Q: The target is a glutaredoxin family protein from Planctomycetia: MNAHRSAIVYTRQGCHLCEEAEALLRGHGFRIEAVDIDCDRELQDRYGRCVPVVVIGGRERFRGRIDPILLRRLIAGLGL

The starting binder is this nanobody, numbered sequentially along the chain: QVQLVESGGGLVQPGRSLRLSCAASGYTVRLPRMAWYRQAPGKQRELVASIFLNTPREYADSVKGRFTISRDNGKNTVYLQMNSLKPEDTAVYYCNVPVDNYWGQGTQVTVSS

A model of the two together, with the target as the first chain:
């Protein structure tokens, strides 16, 4: 029962770290909304040099490579 | 703490307009997708409109041409402009953040003579 395990992932085509982040999150049961930043100029300006950007519980939690230990701690801390 | 608050409902005569608002608080980022649903008495909750970033994506067939979803640029406040209201639009209208499956408490819209 992972009703509150959801993440927004800002991503880009060809981004290996983005693929790794999504796979790690899915392995922990997260539902992901992947958002291609190249579809919107404001997203490009904000995130263009730092994808992936991972949002959980309404807040940005990770940029780039996700540390699996920190992810487990975050899940526990949010009661997920 | 994420919270969705709807406002703008009320009792109006057929043919009139209402504008609903939904403020999503507790998000420090721009949400990519938000939606409006409605539930009439004795019916299932149905999608009314959805928006991705600033672009409307979906409208229920029953509201096309009459309702418009929009949002403040760069904010997590969405609106539903409801024109040419009909008694069939009577429902509780809910704001929704689909990825998180979060819902507001709803705002009542009643269209009646």
């Amino acid at each position: 029962m992972n009703a509150h395990r959801s993440a927004i992932v800002y991503t880009r085509q060809g981004c290996h770290l983005c693929e790794e982040a999504e796979a790690l999150l899915r392995g922990h049961g997260f539902r992901i909304e992947a958002v291609d930043i190249d579809c919107d100029r404001e997203l490009q300006d904000r995130y263009g040099r730092c994808v992936p950007v991972v949002v959980i519980g309404g807040r940005e939690r990770f940029r780039g490579r996700i540390d699996p230990i920190l992810l487990r701690r975050l899940i526990a801390g949010l009661g997920l | 703490q994420v919270q969705l608050v709807e406002s703008g409902g009320g009792l109006v005569q057929p043919g009139r307009s209402l504008r609903l608002s939904c403020a999503a608080s507790g998000y420090t980022v721009r949400l990519p997708r938000m939606a409006w649903y409605r539930q009439a008495p004795g019916k299932q909750r149905e999608l009314v409109a959805s928006i991705f970033l600033n672009t409307p994506r979906e409208y229920a067939d029953s509201v096309k041409g009459r309702f418009t979803i929009s949002r403040d640029n760069g904010k997590n406040t969405v609106y539903l402009q409801m024109n040419s209201l009909k008694p069939e639009d009577t429902a509780v209208y809910y704001c929704n953040v689909p990825v998180d499956n979060y819902w507001g408490q709803g705002t009542q819209v009643t269209v009646s003579s």

A: All the structures and binding outcomes here are computed predictions, not measurements.

Q: Would R30->P + F52->Y be a step backward for this binder?

A: No, a predicted step forward, and this variant becomes the template for further changes. In CDR1, proline gives up arginine's salt bridges to target D40 and E42, keeps the backbone hydrogen bond to target Y10 and rests against target R46. In CDR2, Y52 loses phenylalanine's contact with target C39 and only grazes the target. Binder V29 also gains contact with target Y10. Neither change can be credited alone.

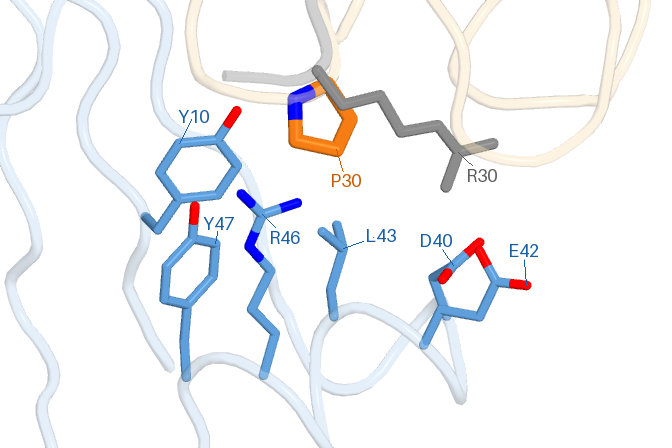
R30->P near target Y10, D40, E42 and R46, with the old side chain gray, the new one orange and target residues blue. The close-ups each come from a single predicted structure, whose polar contacts are dashed; the discussion ignores those that don't recur across predictions.

Q: What's the binding outcome of Y27->F?

A: A predicted reduction, so the template stays. Either ring at this CDR1 position lies against target G58, but contacts shift elsewhere. Binder P30 gains target L43, while binder V29, L53 and V99 lose their links to target Y10, D40 and R31, respectively. Why removing a hydroxyl does this is unclear.

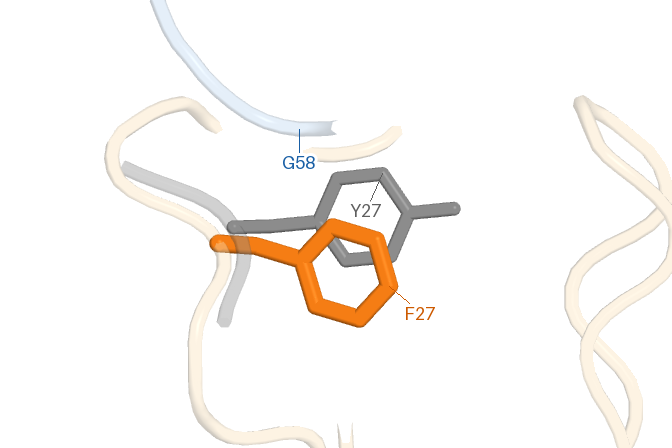
Y27->F beside target G58.

Q: Does P98->A disrupt the binder's association with the target?

A: Yes, predicted association is severely disrupted. Both residues make the same backbone hydrogen bond from CDR3 to target R31, so the contacts don't explain it. Proline's rigid ring may help hold the loop in shape.

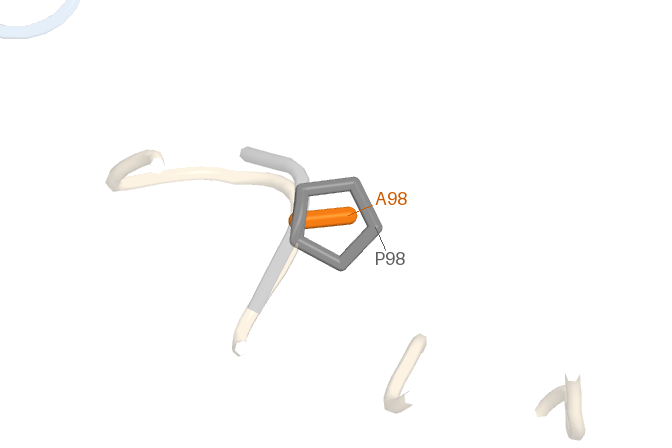
P98->A, with no target residue near enough to draw.

Q: Would D100->Y set the binder back?

A: Yes, predicted binding worsens greatly. This CDR3 aspartate hydrogen-bonds to target S6. Tyrosine instead spreads over target S6, I8, G57 and G58 and bonds to the backbone of target V55, while binder V29 loses target Y10. The wider contact apparently fails to replace what the small, acidic residue supplies.

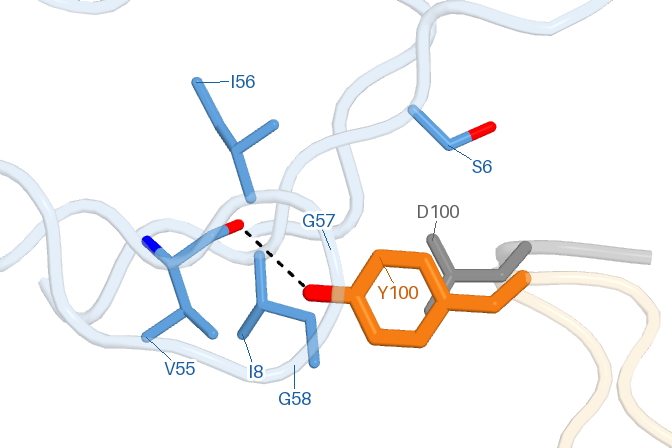
D100->Y among target S6, I8, V55, G57 and G58.

Q: What does G26->D + V29->Y + R33->Y do to binding?

A: It causes a large predicted reduction. In the template's CDR1, G26 skims the target, V29 lies against target Y10 and V55, and R33 forms a salt bridge with target E33. The variant has no reliable bound structure. Crowding at 29 and the lost charge at 33 are both plausible causes.

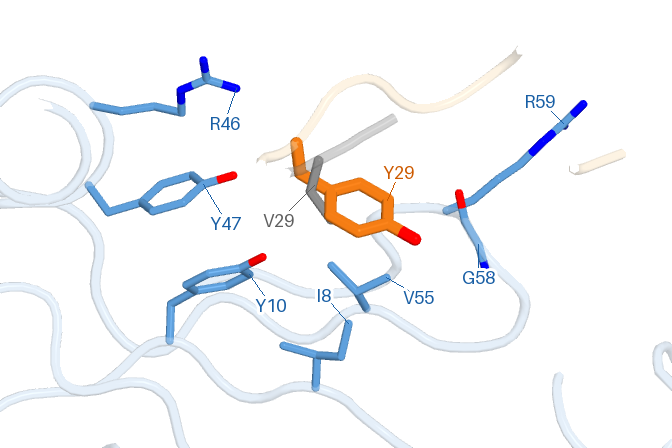
V29->Y near target Y10, Y47 and V55.

Q: Does D100->K disrupt association?

A: Yes, severely in the prediction. A long, positive side chain replaces the short, negative one that bonds to target S6, and the binder's placement becomes uncertain. Together with the tyrosine result, this suggests that aspartate's size or charge matters here.

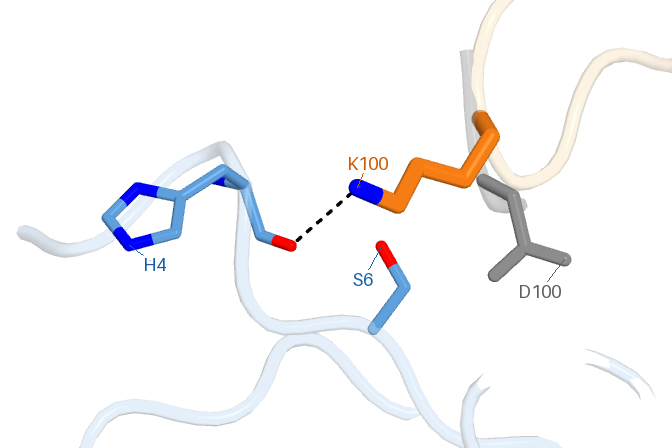
D100->K near target H4 and S6.

Q: Would G26->E + P98->Y + D100->H be a step backward?

A: Yes, modelled binding worsens sharply, and no new contacts can be trusted. The variant enlarges a glycine at the interface's edge and replaces the residues bonded to target R31 and S6. Other single changes at binder 98 and 100 are already costly, but the blame here can't be divided.

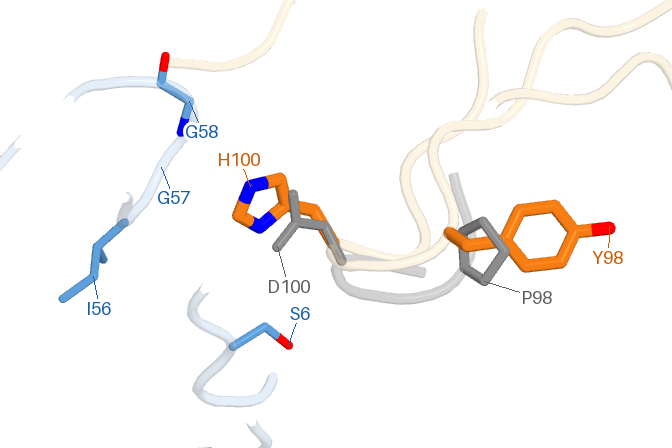
D100->H and P98->Y, with target S6, I56, G57 and G58.

Q: What's the binding outcome of P32->I?

A: A steep predicted drop. This CDR1 proline nestles against I8, E33 and V35 on the target's strands, and with isoleucine the binder can't be placed reliably. Being hydrophobic seems insufficient, so proline's compact shape or its restraint on the backbone probably matters.

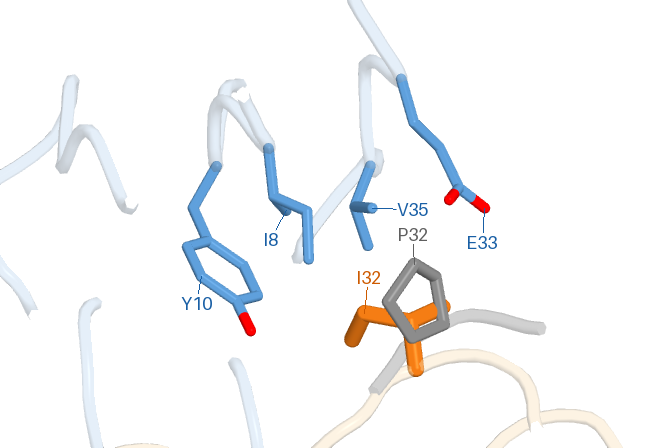
P32->I beside target I8, Y10, E33 and V35.

Q: Does P30->R + N101->I disrupt association?

A: Yes, predicted association weakens. Arginine restores the salt bridges to target D40 and E42 but gives up proline's contact with target R46. In CDR3, N101 only brushes target R31, whereas isoleucine meets target H4. Binder V29 loses target Y10. The result fits a preference for proline at 30, though the second change prevents a clean test.

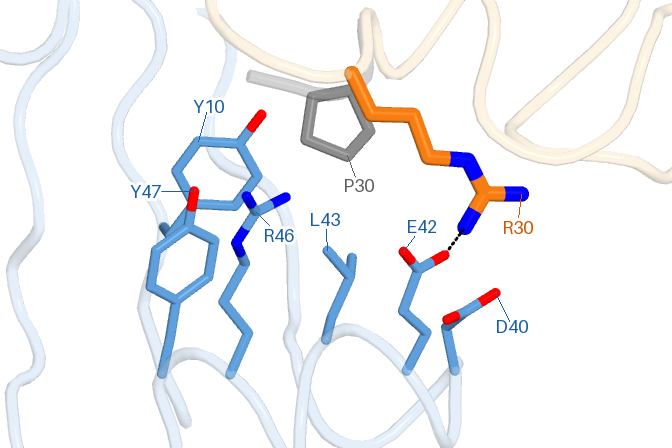
P30->R near target Y10, D40, E42 and R46.

Q: Would V99->P be a step backward?

A: Yes, predicted binding is much worse. Proline keeps this CDR3 valine's backbone hydrogen bonds to target S6 and R31 and its packing against target I8 and E33, adding contact with S6. Binder V29 loses target Y10, but the contacts hardly explain so large a drop. Proline may strain the loop.

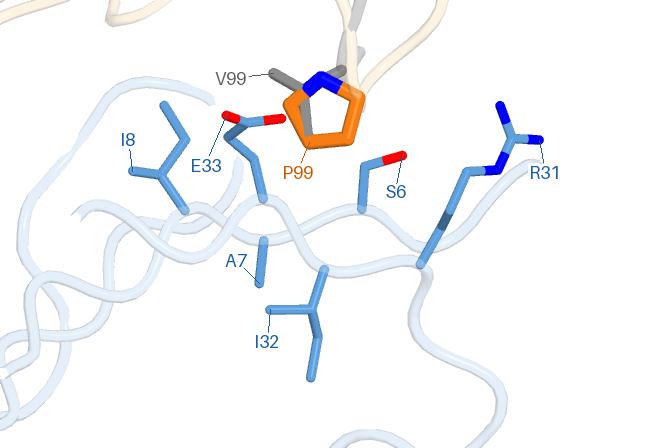
V99->P beside target S6, I8, R31 and E33.

Q: How does binding fare with Y27->F + P30->N + R33->L?

A: It falls far in the prediction, leaving no dependable bound arrangement. In the template, these CDR1 residues meet target G58, lean on target R46 and pair with target E33, respectively. Leucine can't form that salt bridge, asparagine may loosen the loop, and Y27->F is unfavorable alone, so all three could contribute.

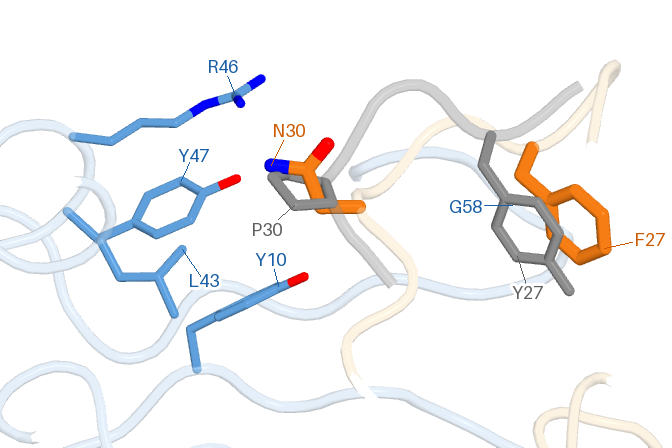
P30->N and Y27->F laid onto the template's pose, near target Y10, R46 and G58.

Q: Does G26->L + Y52->L disrupt association?

A: Yes, modelled association is badly disrupted. Binder position 26 only skims the target before and after, while leucine at 52 loses tyrosine's faint touch on target E33 through D36. Binder V29 again loses target Y10. These small differences explain little; glycine's flexibility or the aromatic ring may support the binder's loops.

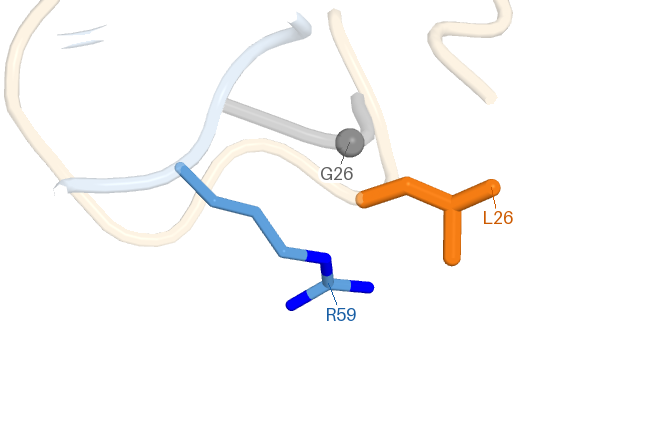
G26->L near target R59.

Q: Would P30->S + P98->K + D100->N set the binder back?

A: Yes, predicted binding worsens greatly, and where the binder sits is uncertain. The replaced residues hydrogen-bond to target Y10, R31 and S6, respectively. Losing two prolines could slacken both loops, and CDR3 also becomes more positive near target R31.

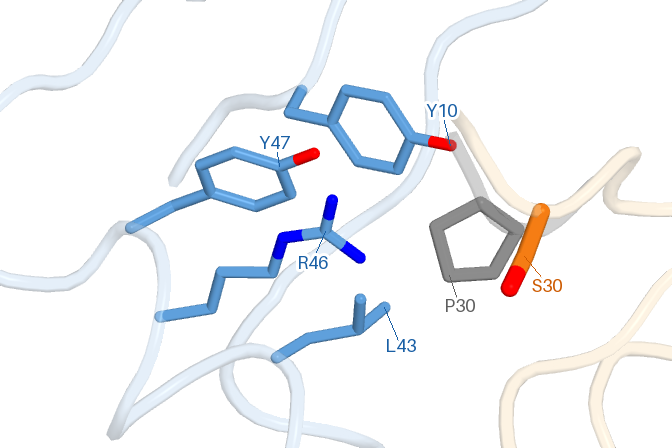
P30->S near target Y10, L43, R46 and Y47.

Q: What's the binding outcome of V99->R?

A: A large predicted reduction, with no trustworthy structure for the complex. Valine fits against target I8 and E33 while its backbone bonds to target S6 and R31. Arginine could in principle pair with E33, but is probably too long and polar for this spot.

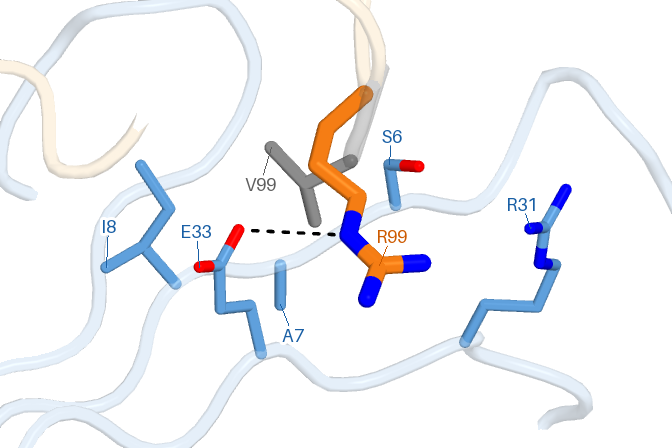
V99->R beside target S6, I8, R31 and E33.

Q: Does P32->H + P98->E + V99->Y disrupt association?

A: Yes, predicted association suffers heavily, and the new contacts can't be assigned. Binder P32 and V99 share target I8 and E33, so two aromatic replacements may overcrowd that patch. Losing binder P98, whose backbone bonds to target R31, may add to the cost.

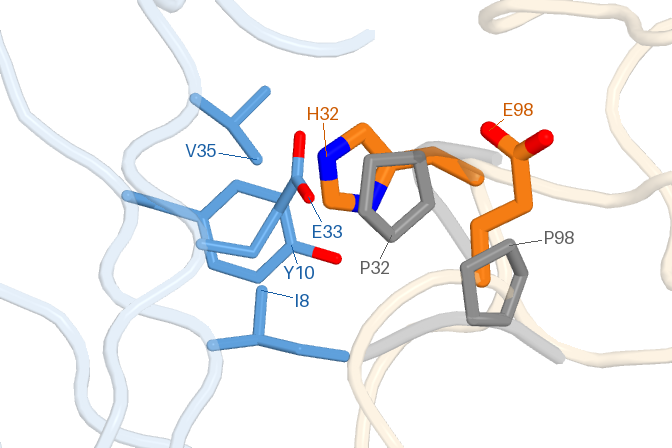
P32->H and P98->E laid onto the template's pose, with target I8, Y10, E33 and V35.

Q: Would V99->I be a step backward?

A: No, a predicted step forward, and this becomes the template. Isoleucine keeps valine's packing against target I8 and E33 and extends it to target S6 and R31. The backbone bond to R31 persists, though the one to S6 drops out here. One extra carbon on a similarly branched side chain seems to fill the space better.

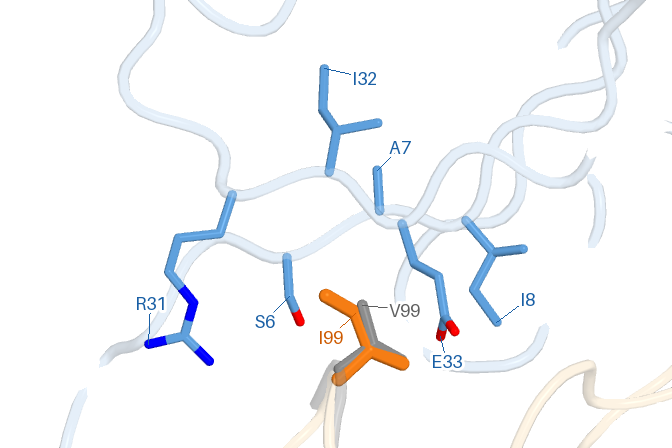
V99->I beside target S6, I8, R31 and E33.

Q: What's the binding outcome of V29->S + L31->I + N54->R?

A: A predicted improvement, so all three join the template. Serine gives up valine's contact with target V55, stays against target Y10 and hydrogen-bonds to target Y47. Binder position 31 goes from grazing target I8 and Y10 to no lasting contact. In CDR2, N54 hardly reaches target D40, whereas arginine forms salt bridges with both D40 and E42. Binder P30 also gains target L43. The new polar pairings plausibly help, but no change is tested alone.

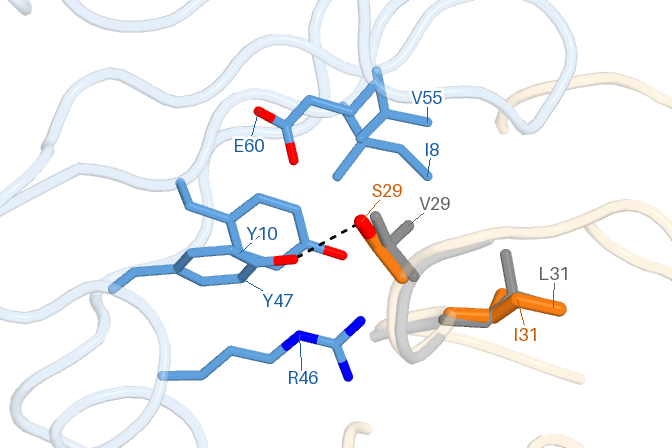
V29->S and L31->I near target I8, Y10, Y47 and V55.

Q: Which design comes out best overall?

A: This last one, with a confidently modelled interface and far better predicted binding than the start. It carries V29->S + R30->P + L31->I + F52->Y + N54->R + V99->I: QVQLVESGGGLVQPGRSLRLSCAASGYTSPIPRMAWYRQAPGKQRELVASIYLRTPREYADSVKGRFTISRDNGKNTVYLQMNSLKPEDTAVYYCNVPIDNYWGQGTQVTVSS

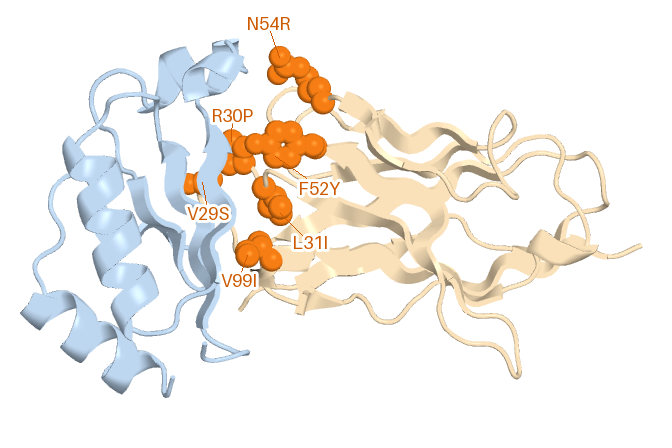
The final complex, with the target pale blue, the binder pale orange and side chains that differ from the start as orange spheres.

Q: What does this target want from a binder?

A: The predictions favor compact nonpolar side chains, binder P32 and I99, over the strand surface around target I8 and E33. Beside them, binder R33 pairs with target E33 and binder D100 bonds to target S6. Proline is preferred at binder 98, perhaps for loop shape.

In CDR1, the favored design has Y27 against target G58, T28 hydrogen-bonding to the target's backbone, a small polar S29 reaching target Y47, and P30 against the helix at target L43 and R46. The target's acidic D40 and E42 are met by arginine at binder 54, with binder L53 packed alongside. Support for positions 29, 30 and 54 comes only from combined changes.

The predictions argue against replacing binder P32 or P98, removing the hydroxyl of Y27, or putting proline or arginine at 99 or tyrosine or lysine at 100. Every variant replacing binder G26 or R33 also fares poorly, though always alongside other changes, so keeping both is the cautious choice.